User: What surface of the target does this binder cover?

Expert: It covers a patch of helices and loops on a glutamine-hydrolyzing GMP synthase from Rhodobacterales, possibly just one domain of the enzyme. All structures and binding effects here are computed, not measured.

User: The target sequence is: MKIGILQAGHTPDEMRPQTENYGGLCAALLDGHGFKFDVFSVVNEQFPKDEFQADAWLITGSRHGVYEDLPFIKPLKALILRIVAAKKPLVGICFGHQIIAQTMGGHVEKFSGGWSIGLTDYQFEGQKVRINAWHQDQVVTLPPKARCTGSNGFCKYAFLEYEDAIFSLQAHPEFDSAFIHGLIQFRGKKNVPQTLLETAQSKLSDPNSNDILAEKIAAFFKSKAG

The starting binder, an 87-residue minibinder, is: SRRDRVDDALERELDRWLRGASPGERREMLDVRLPFVLLKILNFFHRVARRLERNGGTLSPEQRRRDAREFRRLMRKLRRTLRKMQQ

Predicted structure:
């Protein structure tokens, strides 16, 4: 099965020599499940020819908000609708979670309650999972064809499943503690309150549930592909 | 033992780098690059431990080979990071 990864942003330049870009992080998350990956840097207006260039699709995170007037946003929303019309499975992570929700009739805003940063607890499908977060924007209005499958006290619509073979989450199962360490060093100092950075740093050695989410995403792709 | 010699060599390389690095180079390596690699290794051990717990203390031959390859890759990355500290 070929997964098309729609890379909607770039990891910090300072980290790229040591880490993958967002597309590579998502491919590494799903390694060992028999997938092949093609990465399309839609943030740089490098789109797939059409929605049939892959068997299933994944939209990555980004530093951008879905409400920004950027050249790639409208074409990406149009591609989402074509993927849905073609009945292809779609997964969204962070920005991908948000742009799918906005496209499908929900609403995204910069959350007045601030940031969620670092290893964070969620309830997902009746169990507790611990996944790294790095966001201020969140989905605040549920899309009509979506149901919430996970949340916490800060992020009400943290996990969404749609009638149209879409699964998405706000947190980053593709981020391990090494990546969060890098974000603290290269992005956190400018925009994130110091107390949140210190809390995130204190949890860097704690185990996460990334493998549980990787298995969920892989099973979702396999079960929904026709 | 051979293990003790490898550990001693790595310690000597770190010591040489720390003595020769500028304050800015020392801060970047100690605060960013080295912790990054060490956290990757810790994350790997957390994943292996969780797989063993979920699988009743066993791993398939294929999983063992994948884990062995990843461990060797991380050790090579650690060694490269330590060698760059000599520059």
């Amino acid at each position: 099965m070929k997964i098309g990864i729609l890379q909607a942003g770039h990891t910090p330049d300072e980290m790229r020599p040591q880490t993958e870009n967002y597309g590579g992080l998502c491919a590494a998350l799903l390694d060992g499940h028999g997938f092949k990956f093609d990465v399309f840097s839609v943030v740089n207006e490098q789109f797939p020819k059409d929605e049939f260039q892959a068997d299933a699709w994944l939209i990555t995170g980004s530093r951008h908000g879905v409400y920004e007037d950027l050249p790639f946003i409208k074409p990406l929303k149009a591609l989402i609708l074509r993927i849905v019309a073609a009945k292809k499975p779609l997964v969204g992570i962070c920005f991908g979670h948000q742009i799918i929700a906005q496209t499908m009739g929900g609403h995204v805003e910069k959350f007045s309650g601030g940031w969620s940063i670092g290893l964070t607890d969620y309830q997902f499908e009746g169990q507790k999972v611990r996944i790294n977060a790095w966001h201020q924007d969140q989905v605040v209005t549920l899309p009509p064809k979506a149901r919430c499958t996970g949340s916490n006290g800060f992020c009400k619509y943290a996990f969404l499943e749609y009638e149209d073979a879409i699964f998405s989450l706000q947190a980053h199962p593709e981020f391990d503690s090494a990546f969060i360490h890098g974000l603290i060093q290269f992005r956190g100092k400018k925009n994130v309150p110091q107390t949140l950075l210190e809390t995130a740093q204190s949890k860097l050695s704690d185990p996460n549930s990334n493998d549980i989410l990787a298995e969920k995403i892989a099973a979702f792709f396999k079960s929904k592909a026709g | 033992s051979r293990r003790d010699r490898v550990d001693d060599a790595l310690e000597r390389e770190l010591d040489r780098w720390l003595r020769g690095a500028s304050p800015g180079e020392r801060r970047e390596m100690l605060d960013v690059r080295l912790p990054f690699v060490l956290l990757k290794i810790l994350n790997f051990f957390h994943r292996v431990a969780r797989r063993l717990e979920r699988n009743g203390g066993t791993l398939s031959p294929e999983q063992r080979r994948r884990d062995a390859r990843e461990f060797r890759r991380l050790m090579r990355k650690l060694r490269r990071t330590l060698r760059k500290m000599q520059q």

Where do they meet?

Expert: The binder's second helix lies across the target's Q18, T19, the stretch from D176 to F186, and L204 to E215. Each variant mutates the binder and is compared with the baseline, the best design so far.

User: After R50K+R54F, how well is it predicted to bind?

Expert: Probably about as well, so the baseline stays. Lysine keeps arginine's hydrogen bond to the target's N208 backbone and salt bridge to D211. F54 gives up a salt bridge to target E215, which seems dispensable.

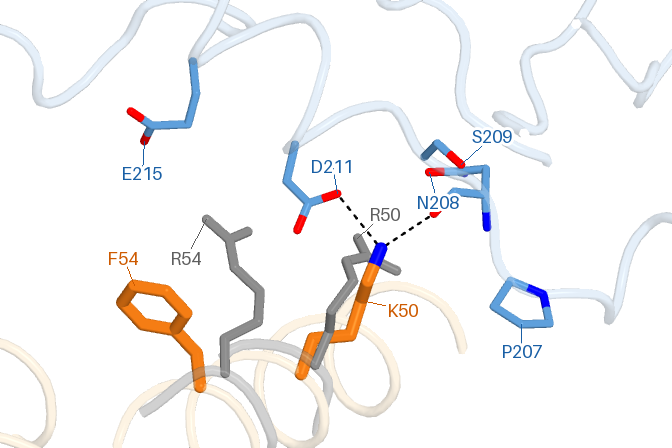
R50K+R54F near target N208, D211 and E215, with old side chains gray, new ones orange and target residues blue. Each close-up shows one of several predicted models, with close polar atoms joined by dashes; the description keeps to bonds found in a majority of the models.

User: Is predicted binding preserved, improved or reduced following K40L+K77L?

Expert: Predicted to be reduced, with no reliable placement of the binder. Leucine can replace neither K40's salt bridge to target D176 nor K77's hydrogen bond to the target's Q18 backbone. Either loss could matter.

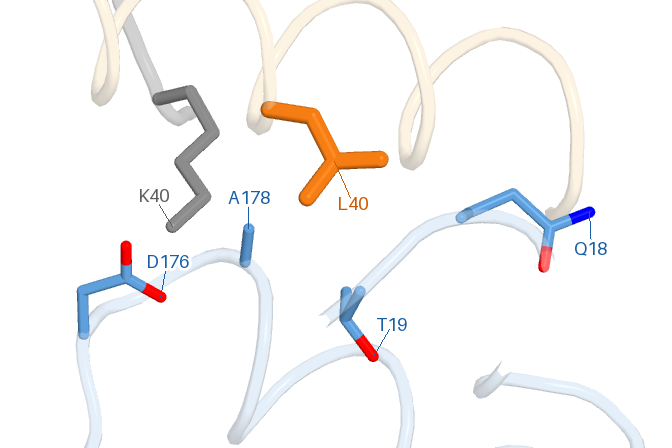
K40L near target D176 and A178.

User: Which is expected to bind more strongly, D4E+V32F or the baseline?

Expert: The variant, by a large predicted margin, and it becomes the baseline. V32 touched the target's Q185 and F186; the broader phenylalanine spans Q18, H181, G182 and F186, while binder R33 now reaches Q18. Position 4 makes no lasting contact either way, so the ring is the likelier cause.

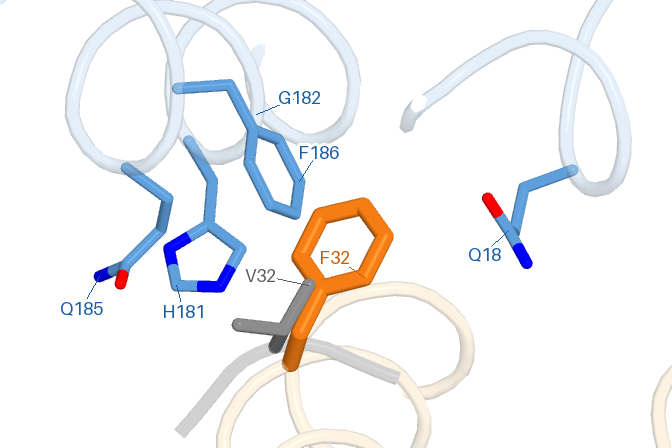
V32F among target Q18, H181, G182, Q185 and F186.

User: Is R2E+L10I+L39D predicted to bind more tightly?

Expert: No, predicted binding is much weaker, and the pose is uncertain. Binder positions 2 and 10 had no stable contacts, but L39 nestled against target S177, A178, H181 and L204. Burying a charge there is probably costly.

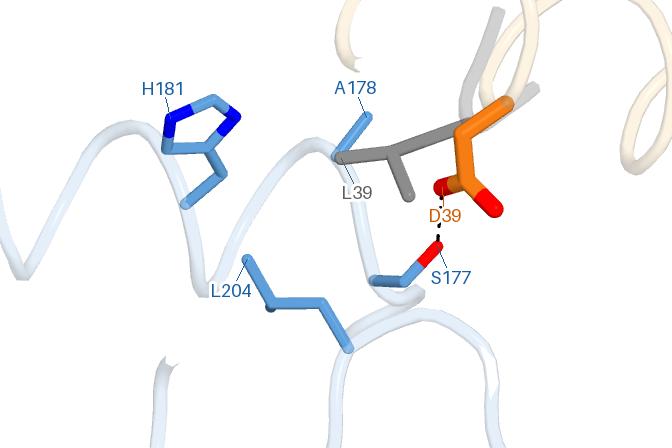
L39D beside target S177, A178, H181 and L204.

User: Would D31S+F36L be expected to raise or lower binding?

Expert: It is predicted to lower it sharply. Binder D31 grazed target H181, and S31 makes a backbone hydrogen bond there. L36 keeps phenylalanine's partners, Q18 and A178, and adds T19, while binder K40 loses packing against D176. Leucine may fill the space less well, but the contacts hardly explain so large a drop.

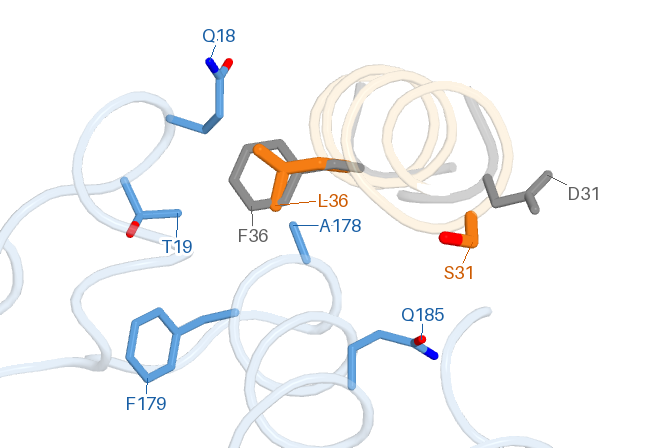
D31S+F36L near target Q18, T19, A178 and Q185.

User: How does the binder fare after L42A+R54K?

Expert: Less well, in the prediction. Alanine loses L42's contact with target S205, and lysine only brushes E215, where arginine formed salt bridges to both D211 and E215. Binder R33, N43 and H46 also lose contacts. Since an earlier variant tolerated losing R54, I suspect the shortened position 42.

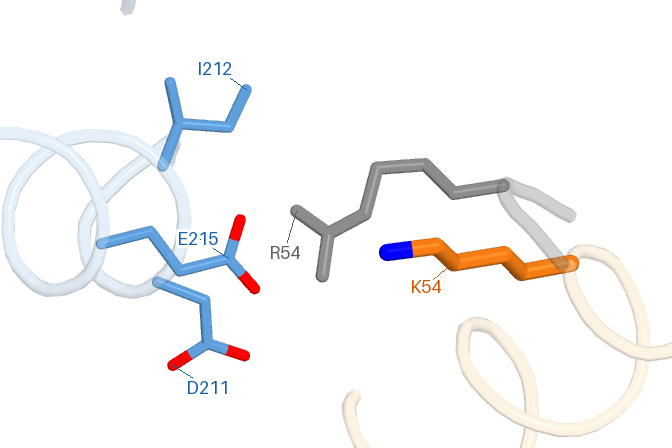
R54K near target D211 and E215.

User: What happens to binding following F32S+N43H?

Expert: It is predicted to fall steeply, leaving no dependable pose. Serine removes the broad ring lying over target H181 and G182, and bulkier histidine may disrupt N43's hydrogen bonds to target D176 and S177.

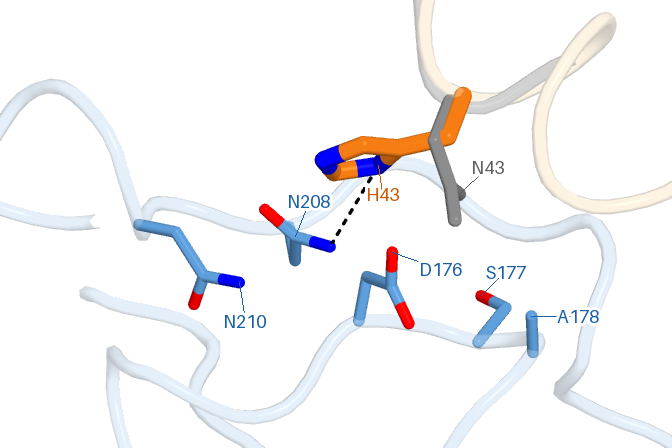
N43H near target D176 and S177.

User: How does N43L+R54N rank against the baseline?

Expert: The baseline is predicted to be far stronger, and the variant's placement is uncertain. Leucine's side chain cannot hydrogen-bond to target D176 or S177, and asparagine lacks R54's charge. This polar site may be poorly suited to a greasy residue at 43.

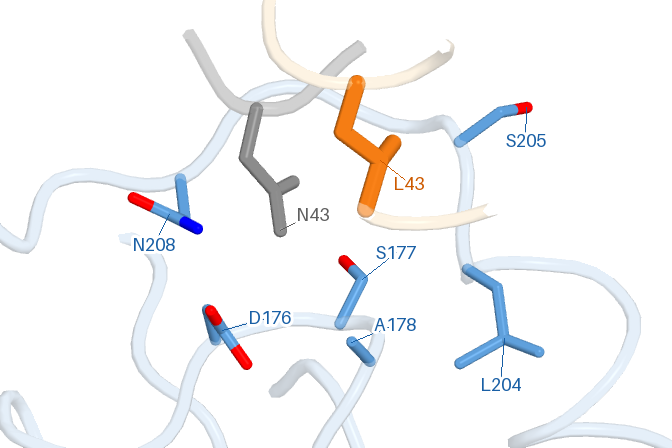
N43L near target D176, S177 and A178.

User: Is L10A+P35R expected to bind more tightly?

Expert: Yes, much more tightly in the prediction, making it the new baseline. R35 rests against target H181 as proline did, and A10 just grazes R16 and P17. Elsewhere, binder R3 gains a salt bridge to the target's D31, L14 meets P17, and F32 adds Q185. Removing proline may regularize the second helix, or the smaller alanine may let the first approach.

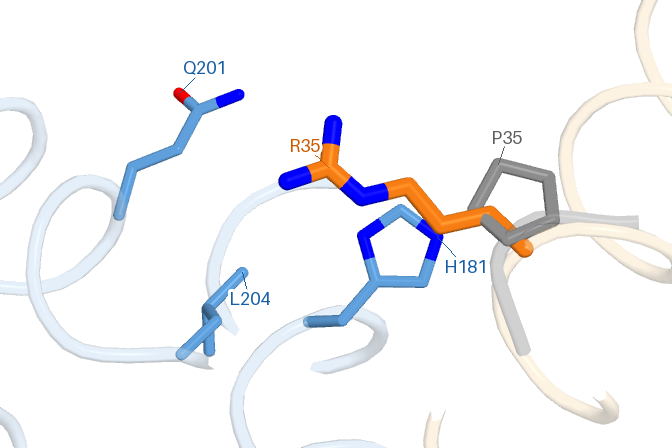
P35R near target H181, Q201 and L204.

User: Would V6A+H46Y+R54Y be expected to raise or lower binding?

Expert: Likely neither, so the baseline stays. A6 still touches target E20. Y46 keeps histidine's hydrogen bond to the S205 backbone and contact with P207, adding D206, while Y54 loses only a marginal contact with E215. Binder F32 and N43 shed contacts with M15 and D176, without evident cost.

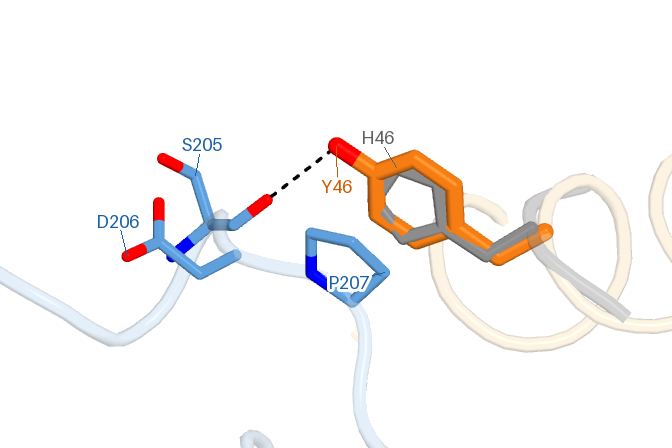
H46Y beside target S205, D206 and P207.

User: After E13L+R47K, how well is it predicted to bind?

Expert: Probably about the same. L13 adds target R16 to glutamate's contact with P17, and K47 gains a salt bridge to D211. These extra contacts bring no clear benefit, and neither mutation is kept.

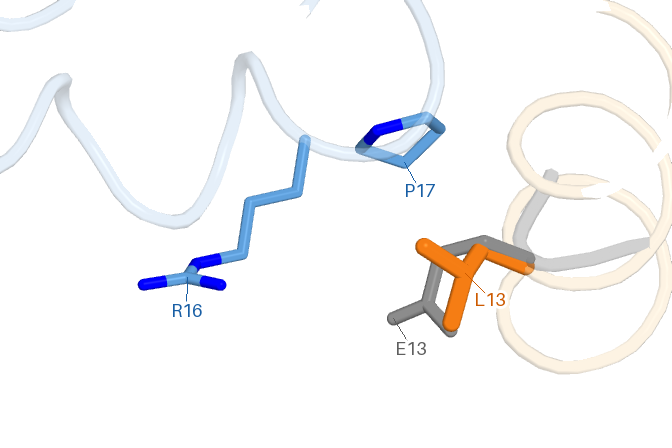
E13L beside target R16 and P17.

User: Is predicted binding preserved, improved or reduced following V6N+A10I+F32T?

Expert: Reduced, in the model. N6 adds a hydrogen bond to target E20, and I10 spreads along P17 to E20. But T32 trades the ring's broad packing for a hydrogen bond to Q185, which plausibly outweighs those additions.

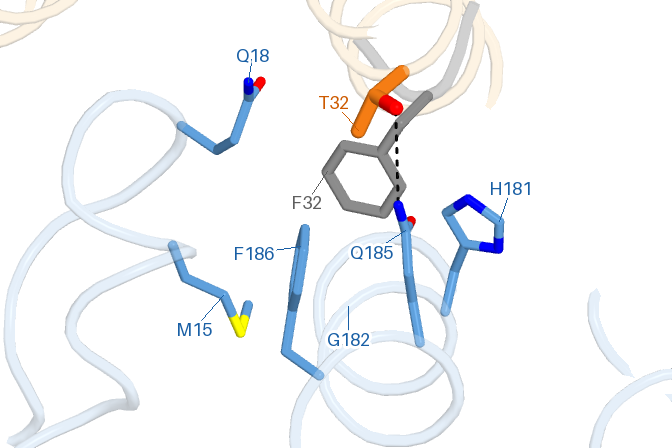
F32T among target M15, Q18, H181, Q185 and F186.

User: Which is predicted to be stronger, N43F+K77E or the baseline?

Expert: The baseline, by a wide computed margin. F43 swaps hydrogen bonds to target D176 and S177 for packing against S177, S205 and D206, and E77 loses a faint contact with Q18. Binder R3, V6 and L14 lose their contacts too, suggesting that the bulky ring may shift the binder.

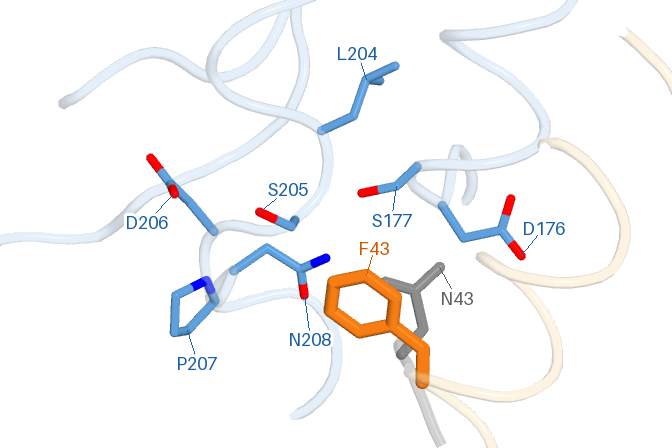
N43F near target D176, S177, S205 and D206.

User: Is L14V+R47K+R51F expected to bind more tightly?

Expert: No, it is predicted to be weaker. V14 still touches target P17, K47 reaches D211, and position 51 stays out of contact. However, binder R3, V6 and F32 lose their hold on the target's D31, E20 and M15, respectively. Shorter valine might seat the first helix differently, though it is not tested alone.

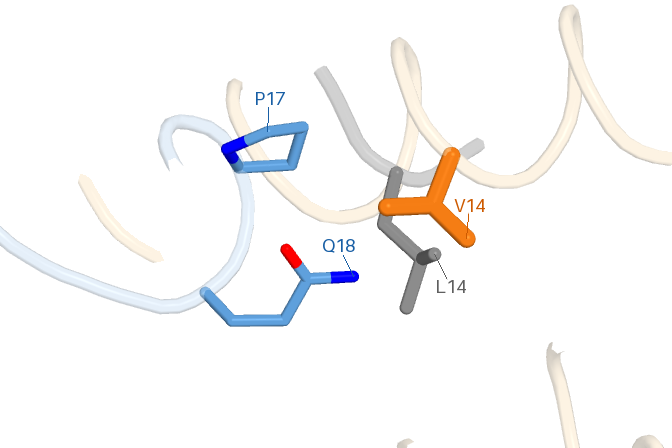
L14V beside target P17 and Q18.

User: Would A9R+N43D+R50S be expected to raise or lower binding?

Expert: It is predicted to raise it, and this becomes the baseline. The contacts do not explain why. R9 only skims target E20, S50 loses the hydrogen bond to N208's backbone, and D43 gives up hydrogen bonds to D176 and S177 while placing a like charge near D176. Aspartate does at least preserve asparagine's size.

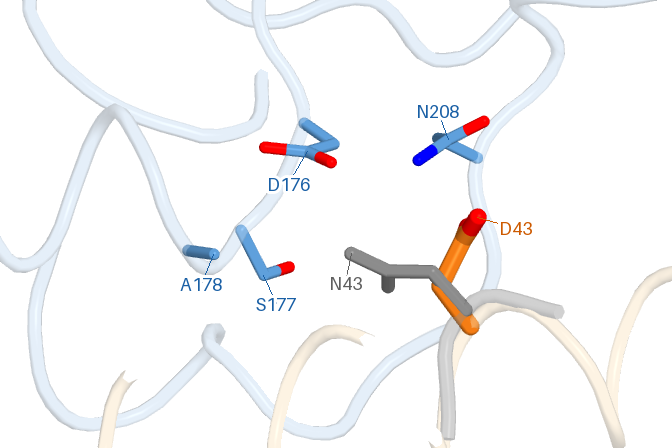
N43D near target D176 and S177.

User: How well is it predicted to bind after S22T+R64Q?

Expert: Probably as well as before, so the baseline stands. Neither position, in a binder loop and the third helix, engages the target before or after, although binder E13 loses contact with target R16.

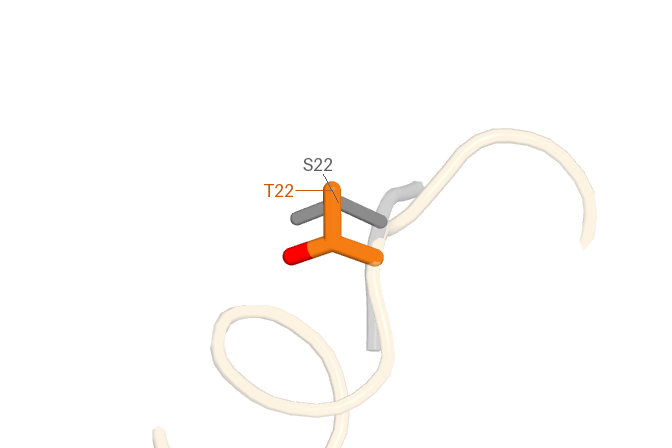
S22T, with no target residue close enough to draw.

User: What happens to binding following R2L+K40H?

Expert: A large reduction is predicted. L2 loses the salt bridge to target E20. H40 still touches A178, but replaces the salt bridge to D176 with a hydrogen bond. Histidine is usually uncharged, so two acidic target residues probably lose their positive partners.

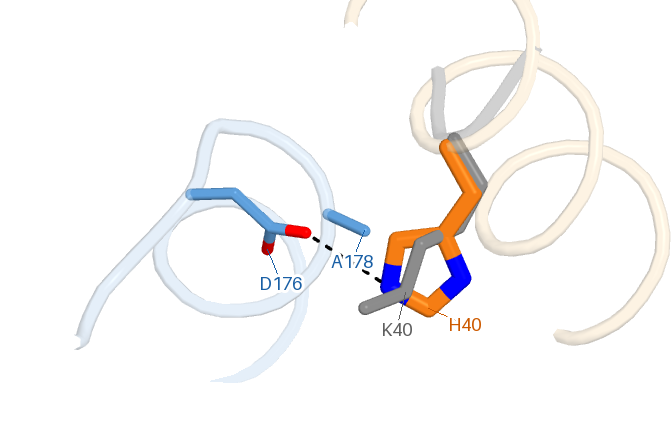
K40H beside target D176 and A178.

User: How does L14F+F32E+K77Q rank against the baseline?

Expert: The baseline is predicted to be stronger. F14 stays against target P17, and Q77 drops a slight contact with Q18. E32 offers a hydrogen bond to H181 in place of the ring's packing, and binder R33, F36 and K40 lose contacts. Losing the ring again seems costly, despite new contacts from binder E13 and W17 to target R16 and P17.

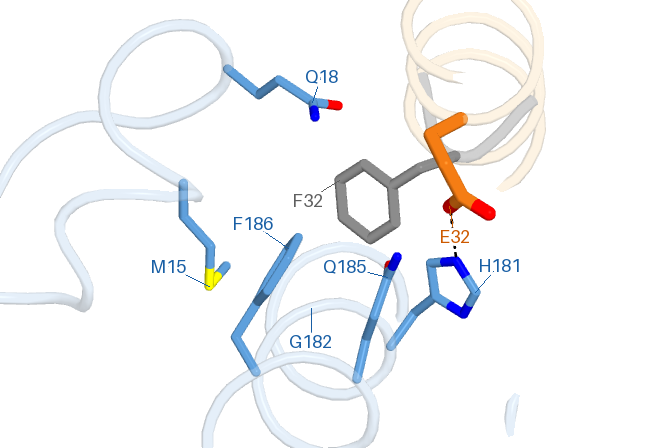
F32E among target M15, Q18, H181, Q185 and F186.

User: Which design is best overall?

Expert: The one carrying D4E+A9R+L10A+V32F+P35R+N43D+R50S, predicted to bind far better than the start.

Its sequence is: SRRERVDDRAERELDRWLRGASPGERREMLDFRLRFVLLKILDFFHRVASRLERNGGTLSPEQRRRDAREFRRLMRKLRRTLRKMQQ

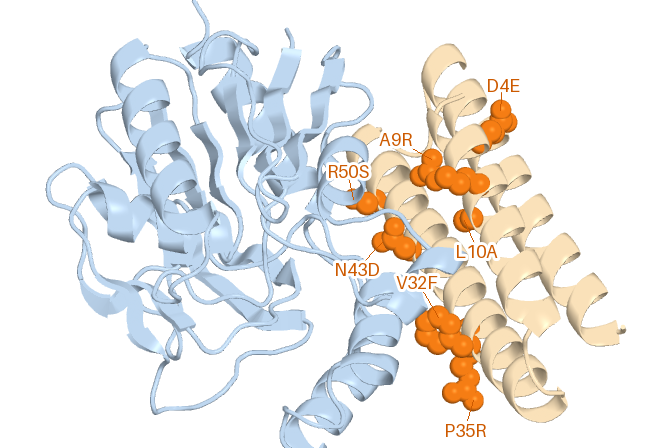
The final complex, target pale blue and binder pale orange, with mutated side chains as orange spheres.

User: What does this target want from a binder?

Expert: The predictions favor a hydrophobic face on the binder's second helix: F32 over the target's M15, Q18, H181, G182, Q185 and F186, F36 against A178, L39 between S177 and L204, and L42 beside S205. They also favor positive partners for acidic target residues, with K40 at D176 and, on the first helix, R2 at E20 and R3 at the target's D31. Binder L14 against target P17 extends that contact, and the favored design pairs A10 with R35.

Position 43 seems to need a compact polar side chain, asparagine or aspartate, while 46, 47, 50 and 54 look more forgiving. The predictions disfavor polar replacements at 32, smaller residues at 36 or 42, an acid at 39, loss of charge at 40, and histidine, leucine or phenylalanine at 43. Because mutations always came in groups, each of these preferences is an inference.